Scientist: The surface this binder covers is mostly loops, with exposed glycines among charged and hydrophobic side chains. It belongs to a pentapeptide repeat-containing protein from Cyanobacteriota, and the binder is a helical minibinder of 72 residues.

The target is: MTRNKRNRWLAIALVSTPLLIATPAQAENPDHVLQLLSTGACARCDLQGADLQGAHLIGADLRGANLQSANLQSANLEGADLEGANLTSANLTDAYATNASFIKANLTNANLTNATVFHAQTTGATLRGINLAGAETAGSNLSVGGD

The starting binder is: DEDYEGLTPEEKFIRYLERMLIVLEEELEEIEEENPDASPEELEEMKQEIIEFIAKTIRVRYKKTLEEMAAQ

In silico complex, binder last:
């Protein structure tokens, strides 16, 4: 109940640039993107820079995947397992990550502007530089500064 | 904090399954909430679709878990 008062650290994130200018599309591994989209499983895959905007990834197995700078804008990651994934600089704007596991994930400089992240597991995640402007984070352990 | 890295593939699958059952329950509730005027038959069709999708997703993860167990 009073846990929502800890979300005031989100105001600190509001002073950062709300959106990085999208870099040109980086080369992606199209076989791994196809595997993820067709099977829902791409653990430890190389998905760096992948265009996954709007992807339907409910419950997807992405453990240890490299999603650095991937575009996950508006993706549905509900219940997805991102344990140990590299999400540095990933675009998660407007994403749905309720009940997702980010245990030990690297979210350095990830953009979660307006994302829905209820009850996500974030134990051991790296949150440096994360942008949570407008994000809904109830029940998630998304805190800055020693919660 | 918890020793997640010490979990076996089977134990990680159980935790995944627990999360996915919560996801299923919440999706079923959302169907009810977002479709107050739907007939009971329409609601059942929507629920069956999400049940089948989530079950298929869990089976994919289960097959991967069996491969991880066999590799040990």
């Amino acid at each position: 109940m009073t846990r929502n008062k800890r979300n005031r650290w989100l105001a600190i994130a509001l002073v950062s640039t709300p959106l990085l200018i999208a870099t040109p599309a980086q080369a992606e591994n199209p076989d791994h993107v196809l595997q993820l989209l067709s099977t829902g499983a791409c653990a430890r895959c190389d998905l760096q820079g992948a265009d996954l905007q709007g992807a339907h990834l409910i419950g997807a197995d992405l453990r240890g995947a490299n999603l650095q700078s991937a575009n996950l804008q508006s993706a549905n990651l509900e219940g997805a397992d991102l344990e140990g994934a590299n999400l540095t600089s990933a675009n998660l704007t407007d994403a749905y990550a309720t009940n997702a596991s980010f245990i030990k994930a690297n979210l350095t400089n990830a953009n979660l502007t307006n994302a829905t992240v209820f009850h996500a597991q974030t134990t051991g995640a790296t949150l440096r530089g994360i942008n949570l402007a407008g994000a809904e984070t109830a029940g998630s352990n998304l805190s800055v500064g020693g919660d | 904090d918890e020793d997640y890295e010490g979990l076996t593939p089977e134990e990680k699958f159980i935790r995944y399954l627990e999360r996915m059952l919560i996801v299923l329950e919440e999706e079923l509730e959302e169907i009810e909430e977002e479709n107050p005027d739907a007939s009971p038959e329409e609601l059942e069709e929507m629920k069956q679709e999400i049940i089948e999708f989530i079950a298929k997703t869990i089976r994919v993860r289960y097959k991967k878990t069996l491969e991880e167990m066999a590799a040990q």

Colleague: Every structure and binding effect here is a computed estimate, not a measurement.

Scientist: Does the binder gain or lose affinity with Glu26Leu/Arg61Met?

Colleague: It loses a great deal of predicted affinity. Binder Glu26 hydrogen-bonds to target Asn99, and binder Arg61 forms a salt bridge with target Asp81. Each also sits near a like charge. Hydrophobic replacements remove that repulsion but cannot make either bond, and no reliable pose emerges.

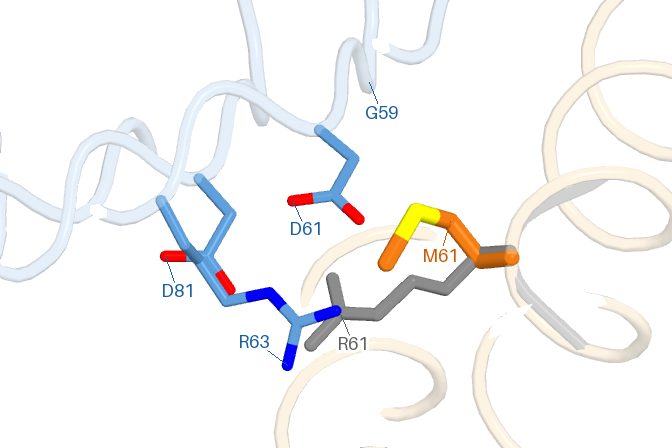
Arg61Met near target Asp61, Arg63 and Asp81, with the old side chain gray, the new one orange and target residues blue. Each close-up shows one of several predicted models, with close polar atoms joined by dashes; only those that persist from model to model count as bonds in the text.

Scientist: What is your verdict on Arg61Met alone: help, hindrance or neither?

Colleague: A large hindrance, as predicted. From helix 3, binder Arg61 lies against target Asp61 and Arg63 while pairing with Asp81. Methionine is also long, yet leaves the pose uncertain, which suggests that the positive charge matters.

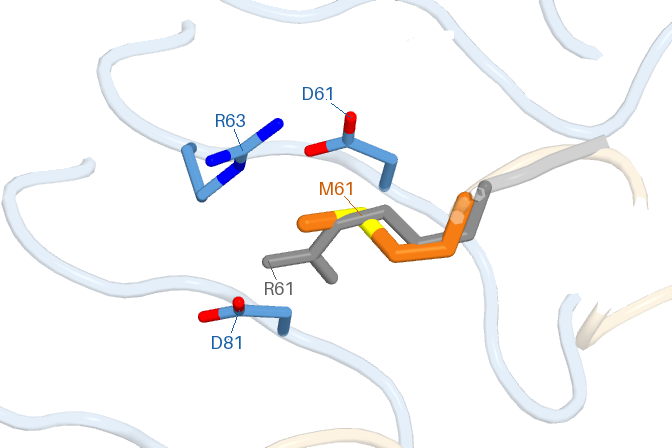
Arg61Met beside target Asp61, Arg63 and Asp81.

Scientist: Explain what Met20Ser/Phe53Tyr/Arg61Asp does to binding.

Colleague: It severely impairs predicted binding. Binder Met20 covers target Gly59 and Gly79, and binder Phe53 rests on target Ile58. Both positions become more polar, while the new aspartate would face two target aspartates. Any of these could explain why the binder finds no clear placement.

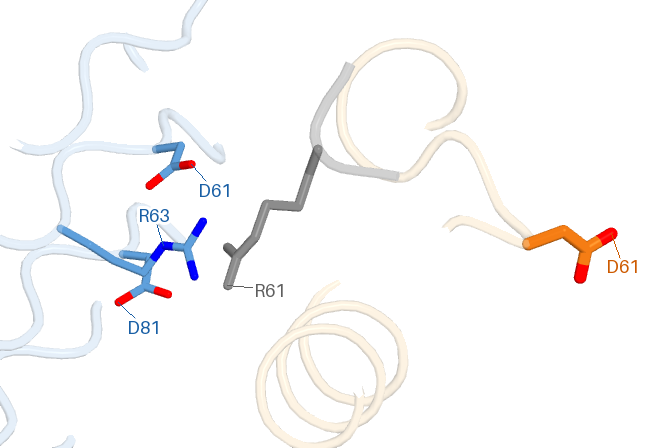
Arg61Asp beside target Asp61, Arg63 and Asp81.

Scientist: True or false: Val23Thr boosts affinity.

Colleague: False; predicted affinity falls sharply. Binder Val23, on helix 2, nestles against target Glu78 and Asn99. Threonine is similar in size but swaps a methyl for a hydroxyl, and the pose becomes doubtful. This spot seems to prefer a nonpolar surface.

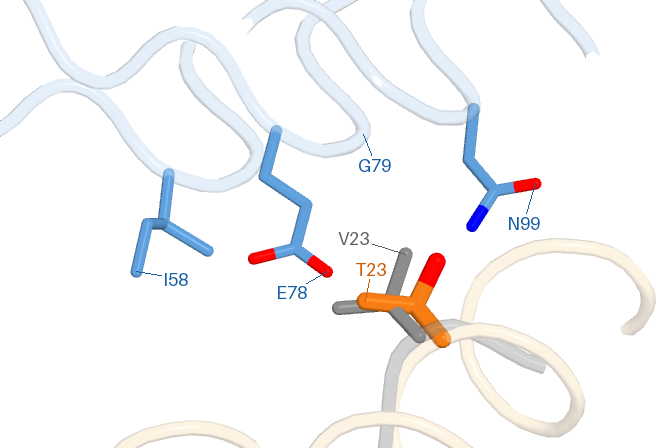
Val23Thr among target Ile58, Glu78, Gly79 and Asn99.

Scientist: Tell me whether Tyr4Asp gains or loses affinity.

Colleague: It loses predicted affinity. Binder Tyr4, on helix 1, leans on target Glu83 and Ile103. Aspartate removes the ring and would bring a negative charge toward that glutamate, which may be why no dependable pose remains.

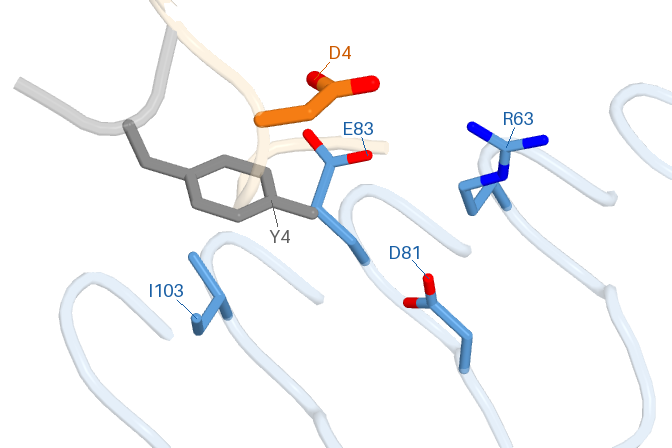
Tyr4Asp near target Glu83 and Ile103.

Scientist: Is Arg19Lys/Ile22Val a help, a hindrance or neither?

Colleague: A predicted hindrance. Binder Arg19 hydrogen-bonds to the backbone of target Gly79 and Asn99, while binder Ile22 only grazes that asparagine. The variant has no settled pose. Lysine may be unable to span both backbone sites as arginine's branched tip does, though this round doesn't separate the mutations.

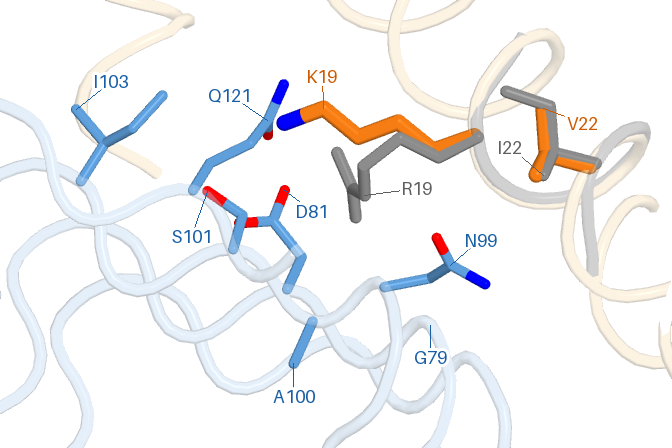
Arg19Lys/Ile22Val near target Gly79, Asn99 and Ala100.

Scientist: What does Thr57Arg do to binding?

Colleague: It greatly enhances predicted binding, and replaces the starting design as the running best. Binder Thr57, on helix 3, simply touches target Gly59. Arginine reaches target Gly40 and Ile58 and hydrogen-bonds to the backbone of His56 and Ile58. Its length and hydrogen-bond donors seem well suited to these exposed loops.

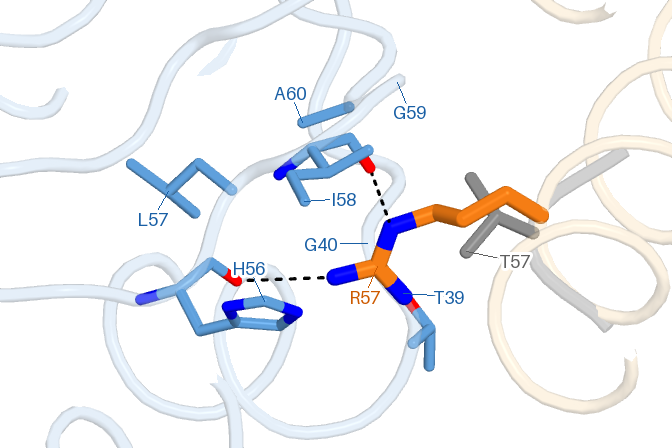
Thr57Arg among target Gly40, His56, Ile58 and Gly59.

Scientist: True or false: adding Ile50Val raises affinity.

Colleague: False; predicted affinity stays about level, so it isn't kept. Either side chain at binder position 50 meets target Trp9, so the extra carbon appears dispensable. Binder Arg57 also picks up contact with target Gly59, without evident benefit.

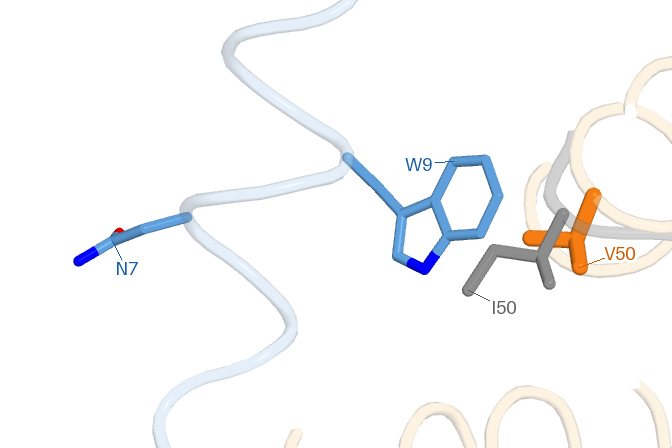
Ile50Val near target Asn7 and Trp9.

Scientist: Does Asp1Glu/Glu27Phe/Glu49Arg gain or lose affinity?

Colleague: Neither, in the prediction, and the running best stands. Binder Phe27 ends a charge clash with target Glu78 and lies against it and target Arg8, Trp9 and Ile58. Binder Arg49 gains a backbone hydrogen bond to target Ala13, while position 1 stays free. The contacts don't explain why nothing improves.

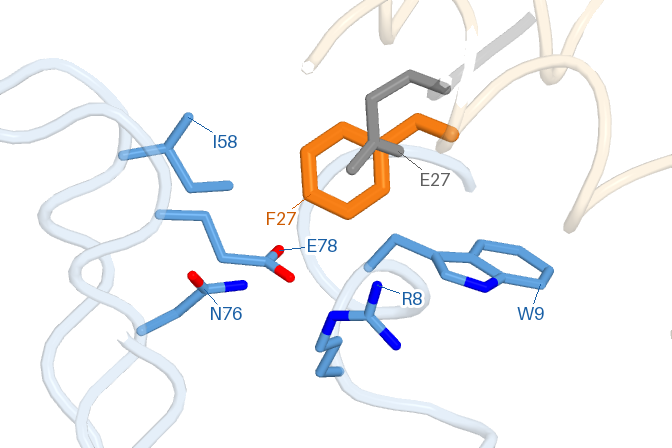
Glu27Phe among target Arg8, Trp9, Ile58 and Glu78.

Scientist: What is your verdict on Val23Thr/Lys64Arg?

Colleague: A major hindrance to modelled binding. Binder Thr23 still touches target Glu78 and now hydrogen-bonds to Asn99, while binder position 64 only brushes the target either way. Given its earlier result alone, Val23Thr is the likelier cause. A new hydrogen bond may not repay the cost of stripping water from a hydroxyl.

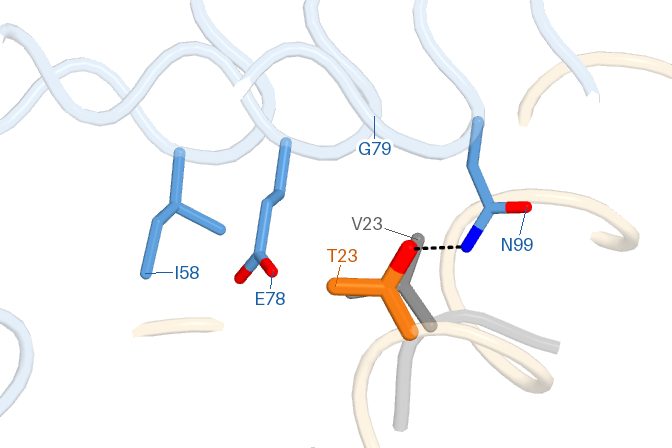
Val23Thr beside target Glu78 and Asn99.

Scientist: Explain the effect of Arg57Val.

Colleague: It strongly impairs predicted binding. Binder Val57 touches only target Gly59, as threonine did, and the backbone bonds to target His56 and Ile58 vanish. Both short, branched residues fare poorly, supporting the idea that arginine's reach and bonding matter.

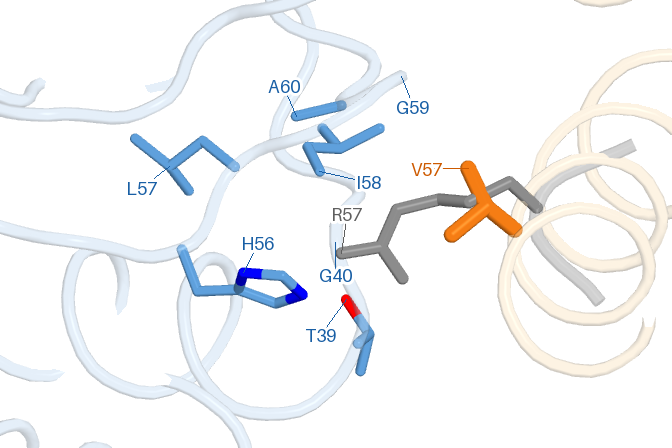
Arg57Val among target Gly40, His56, Ile58 and Gly59.

Scientist: True or false: Arg19His/Val23Tyr/Glu49Tyr boosts affinity.

Colleague: False; computed affinity drops steeply, with no trustworthy pose. Binder His19 is probably too short for arginine's bonds to target Gly79 and Asn99, and binder Tyr23 may crowd the space valine fills. Binder Glu49 has no steady contact to lose, but the blame can't be divided.

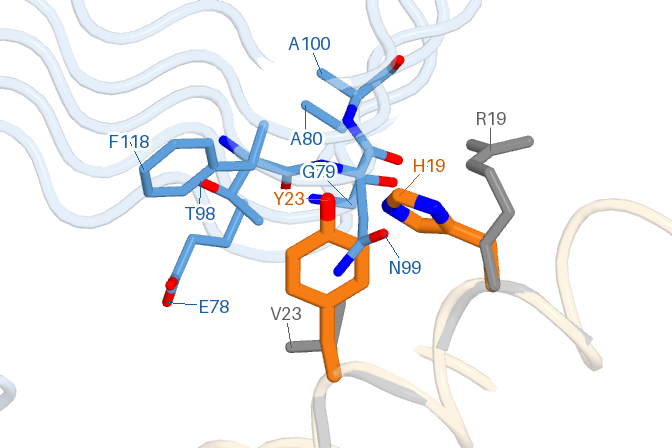
Arg19His/Val23Tyr near target Glu78, Gly79 and Asn99.

Scientist: Tell me whether Asp1Phe gains or loses affinity.

Colleague: Neither; predicted affinity is essentially unchanged, and aspartate stays. The binder's first residue lies in a loop and makes no lasting target contact, whether acidic or aromatic.

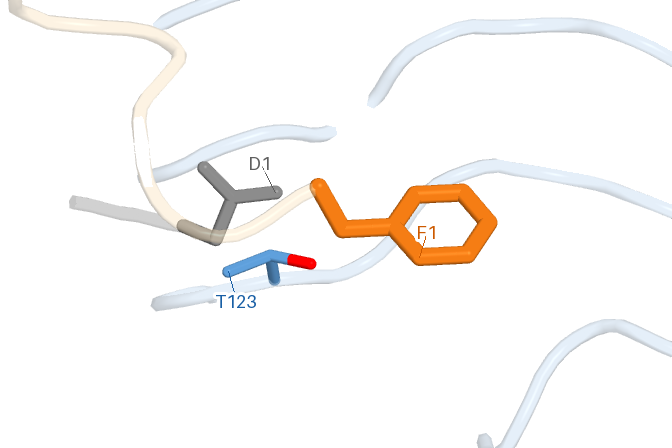
Asp1Phe with target Thr123.

Scientist: Help, hindrance or neither for Glu5Asp/Glu27His?

Colleague: A predicted help, and both join the running best. Binder Asp5 keeps the salt bridge to target Lys104, though it loses the packing there. Binder His27 turns a repulsion with target Glu78 into a hydrogen bond and touches target Arg8 and Ile12. That bond may matter, since the Phe27 variant also removes the repulsion without gaining, but no round isolates position 27.

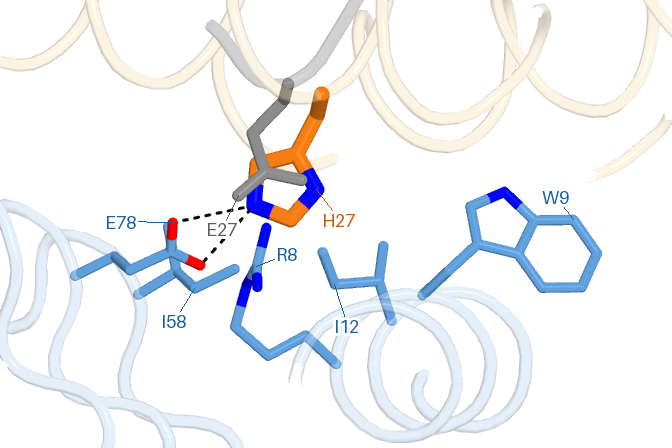
Glu27His among target Arg8, Ile12 and Glu78.

Scientist: What does Met20Leu/Ile50Val/Lys64Ile do?

Colleague: It enhances predicted binding, and all three are carried forward. Binder Leu20 covers target Gly59 and Gly79 as methionine does. Binder position 50, now against target Ile12, moves to Trp9 as valine, and binder Ile64 remains peripheral. Binder Phe53 also gains contact with target His56. The less flexible leucine may suit the glycine patch, but no single mutation can take the credit.

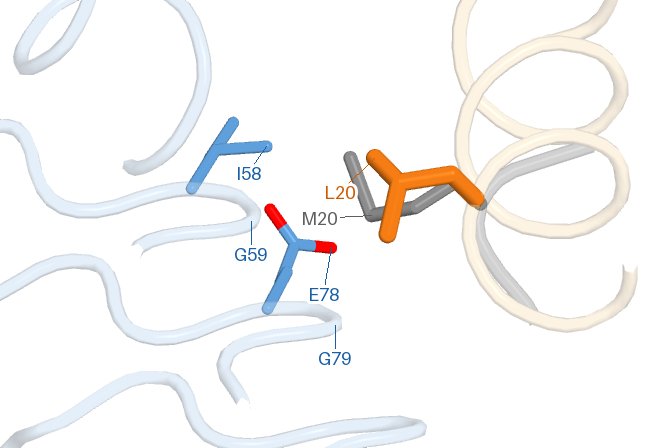
Met20Leu beside target Gly59 and Gly79.

Scientist: True or false: Asp1Gly/Glu30Gln increases affinity.

Colleague: False; expected affinity stays about level, and neither is kept. Neither binder position holds the target before or after. Binder Tyr4 loses its packing against target Glu83, apparently at little cost.

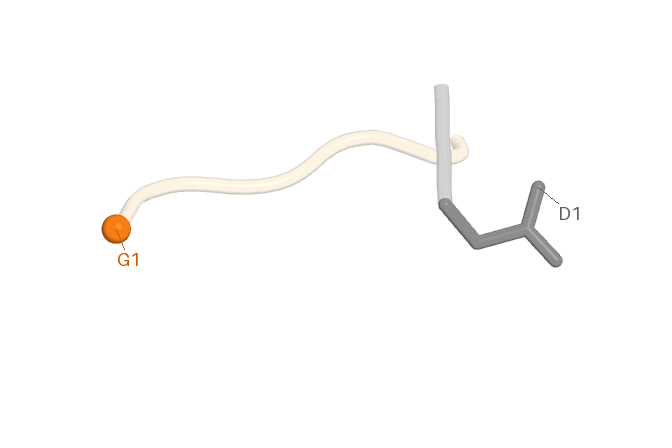
Asp1Gly, with no target residue close enough to be drawn.

Scientist: Does Val50Lys gain or lose affinity?

Colleague: It loses heavily in predicted affinity. Binder Val50 rests against target Trp9, whereas lysine finds no steady partner. The pose shifts, and binder Phe53 leaves target His56, although binder Arg19 gains a hydrogen bond to target Gln121. A hydrophobic contact here probably helps seat helix 3.

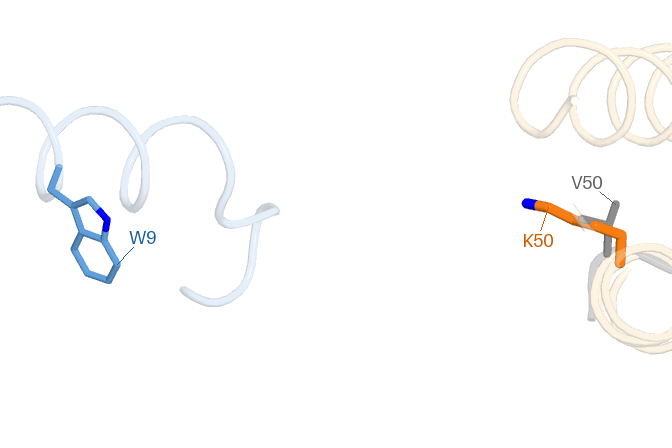
Val50Lys beside target Trp9.

Scientist: What is your verdict on Asp1Trp/Lys12Tyr/Glu33Gln?

Colleague: A large predicted hindrance. Binder Trp1 now reaches target Arg63. Binder position 12 goes from skimming target Glu83 to lying against Arg63 and Asp81, hydrogen-bonding to the latter, while position 33 stays free. Despite further new contacts, binder Arg61 loses its packing with target Arg63, and binder Tyr4 with target Glu83. The new rings may disturb that charged patch, though the cause is uncertain.

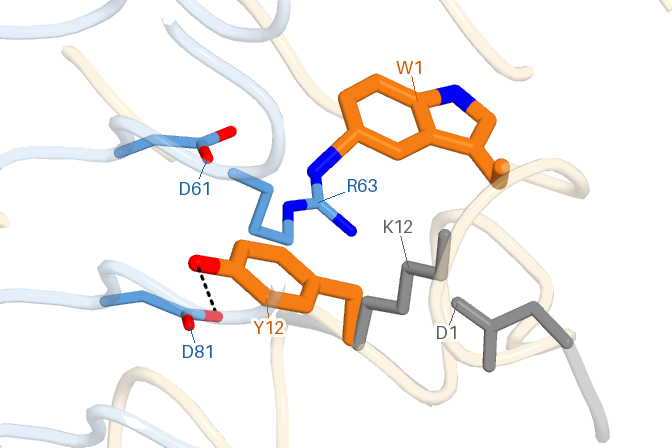
Asp1Trp/Lys12Tyr near target Asp61, Arg63 and Asp81.

Scientist: Explain what Leu20Tyr does to binding.

Colleague: It badly impairs modelled binding, leaving no convincing pose. Binder Leu20 lies over target Gly59 and Gly79, directly against backbone. A larger, rigid ring probably cannot fit without pushing helix 2 away.

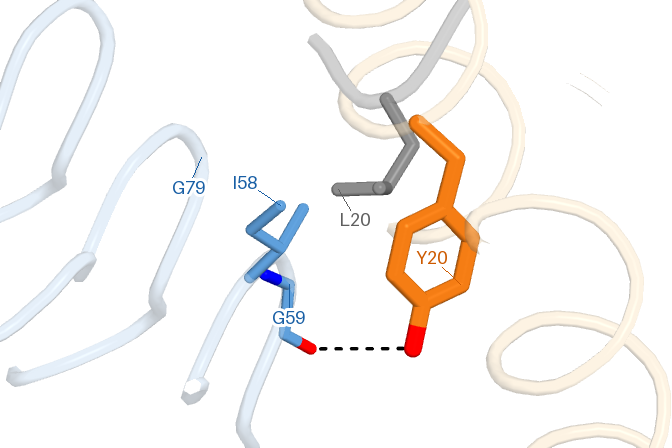
Leu20Tyr beside target Ile58, Gly59 and Gly79.

Scientist: Which design is best overall?

Colleague: The one carrying Glu5Asp/Met20Leu/Glu27His/Ile50Val/Thr57Arg/Lys64Ile. It is predicted to bind far better than the start, with a confidently modelled interface.

Its sequence is: DEDYDGLTPEEKFIRYLERLLIVLEEHLEEIEEENPDASPEELEEMKQEVIEFIAKRIRVRYKITLEEMAAQ

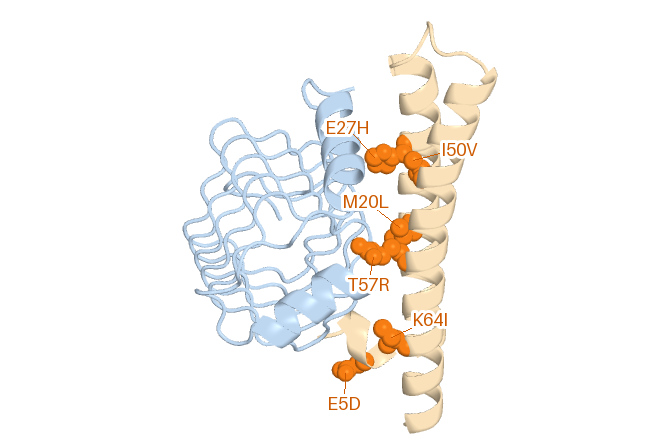
The whole final complex, with the target pale blue, the binder pale orange and side chains that differ from the start as orange spheres.

Scientist: So what does this target want from a binder?

Colleague: The predictions favor arginines that reach loop backbone: most clearly binder Arg57 to target His56 and Ile58, and probably binder Arg19 to target Gly79, Ala80 and Asn99. They also favor keeping binder Arg61 paired with target Asp81, near the bridge from binder Glu68 to target Arg63.

For packing, they favor modest hydrophobic side chains on the binder: leucine or methionine at 20 over the glycines, valine at 23, and valine or isoleucine at 50 by target Trp9. Binder Tyr4 and Phe53 add aromatic contacts, while binder Glu26 and His27 hydrogen-bond to target Asn99 and Glu78, respectively.

They argue against short side chains at binder position 57, losing the charge at 61, tyrosine at 20, threonine at 23, lysine at 50 and aspartate at 4. Extra contacts alone are no assurance of better predicted binding.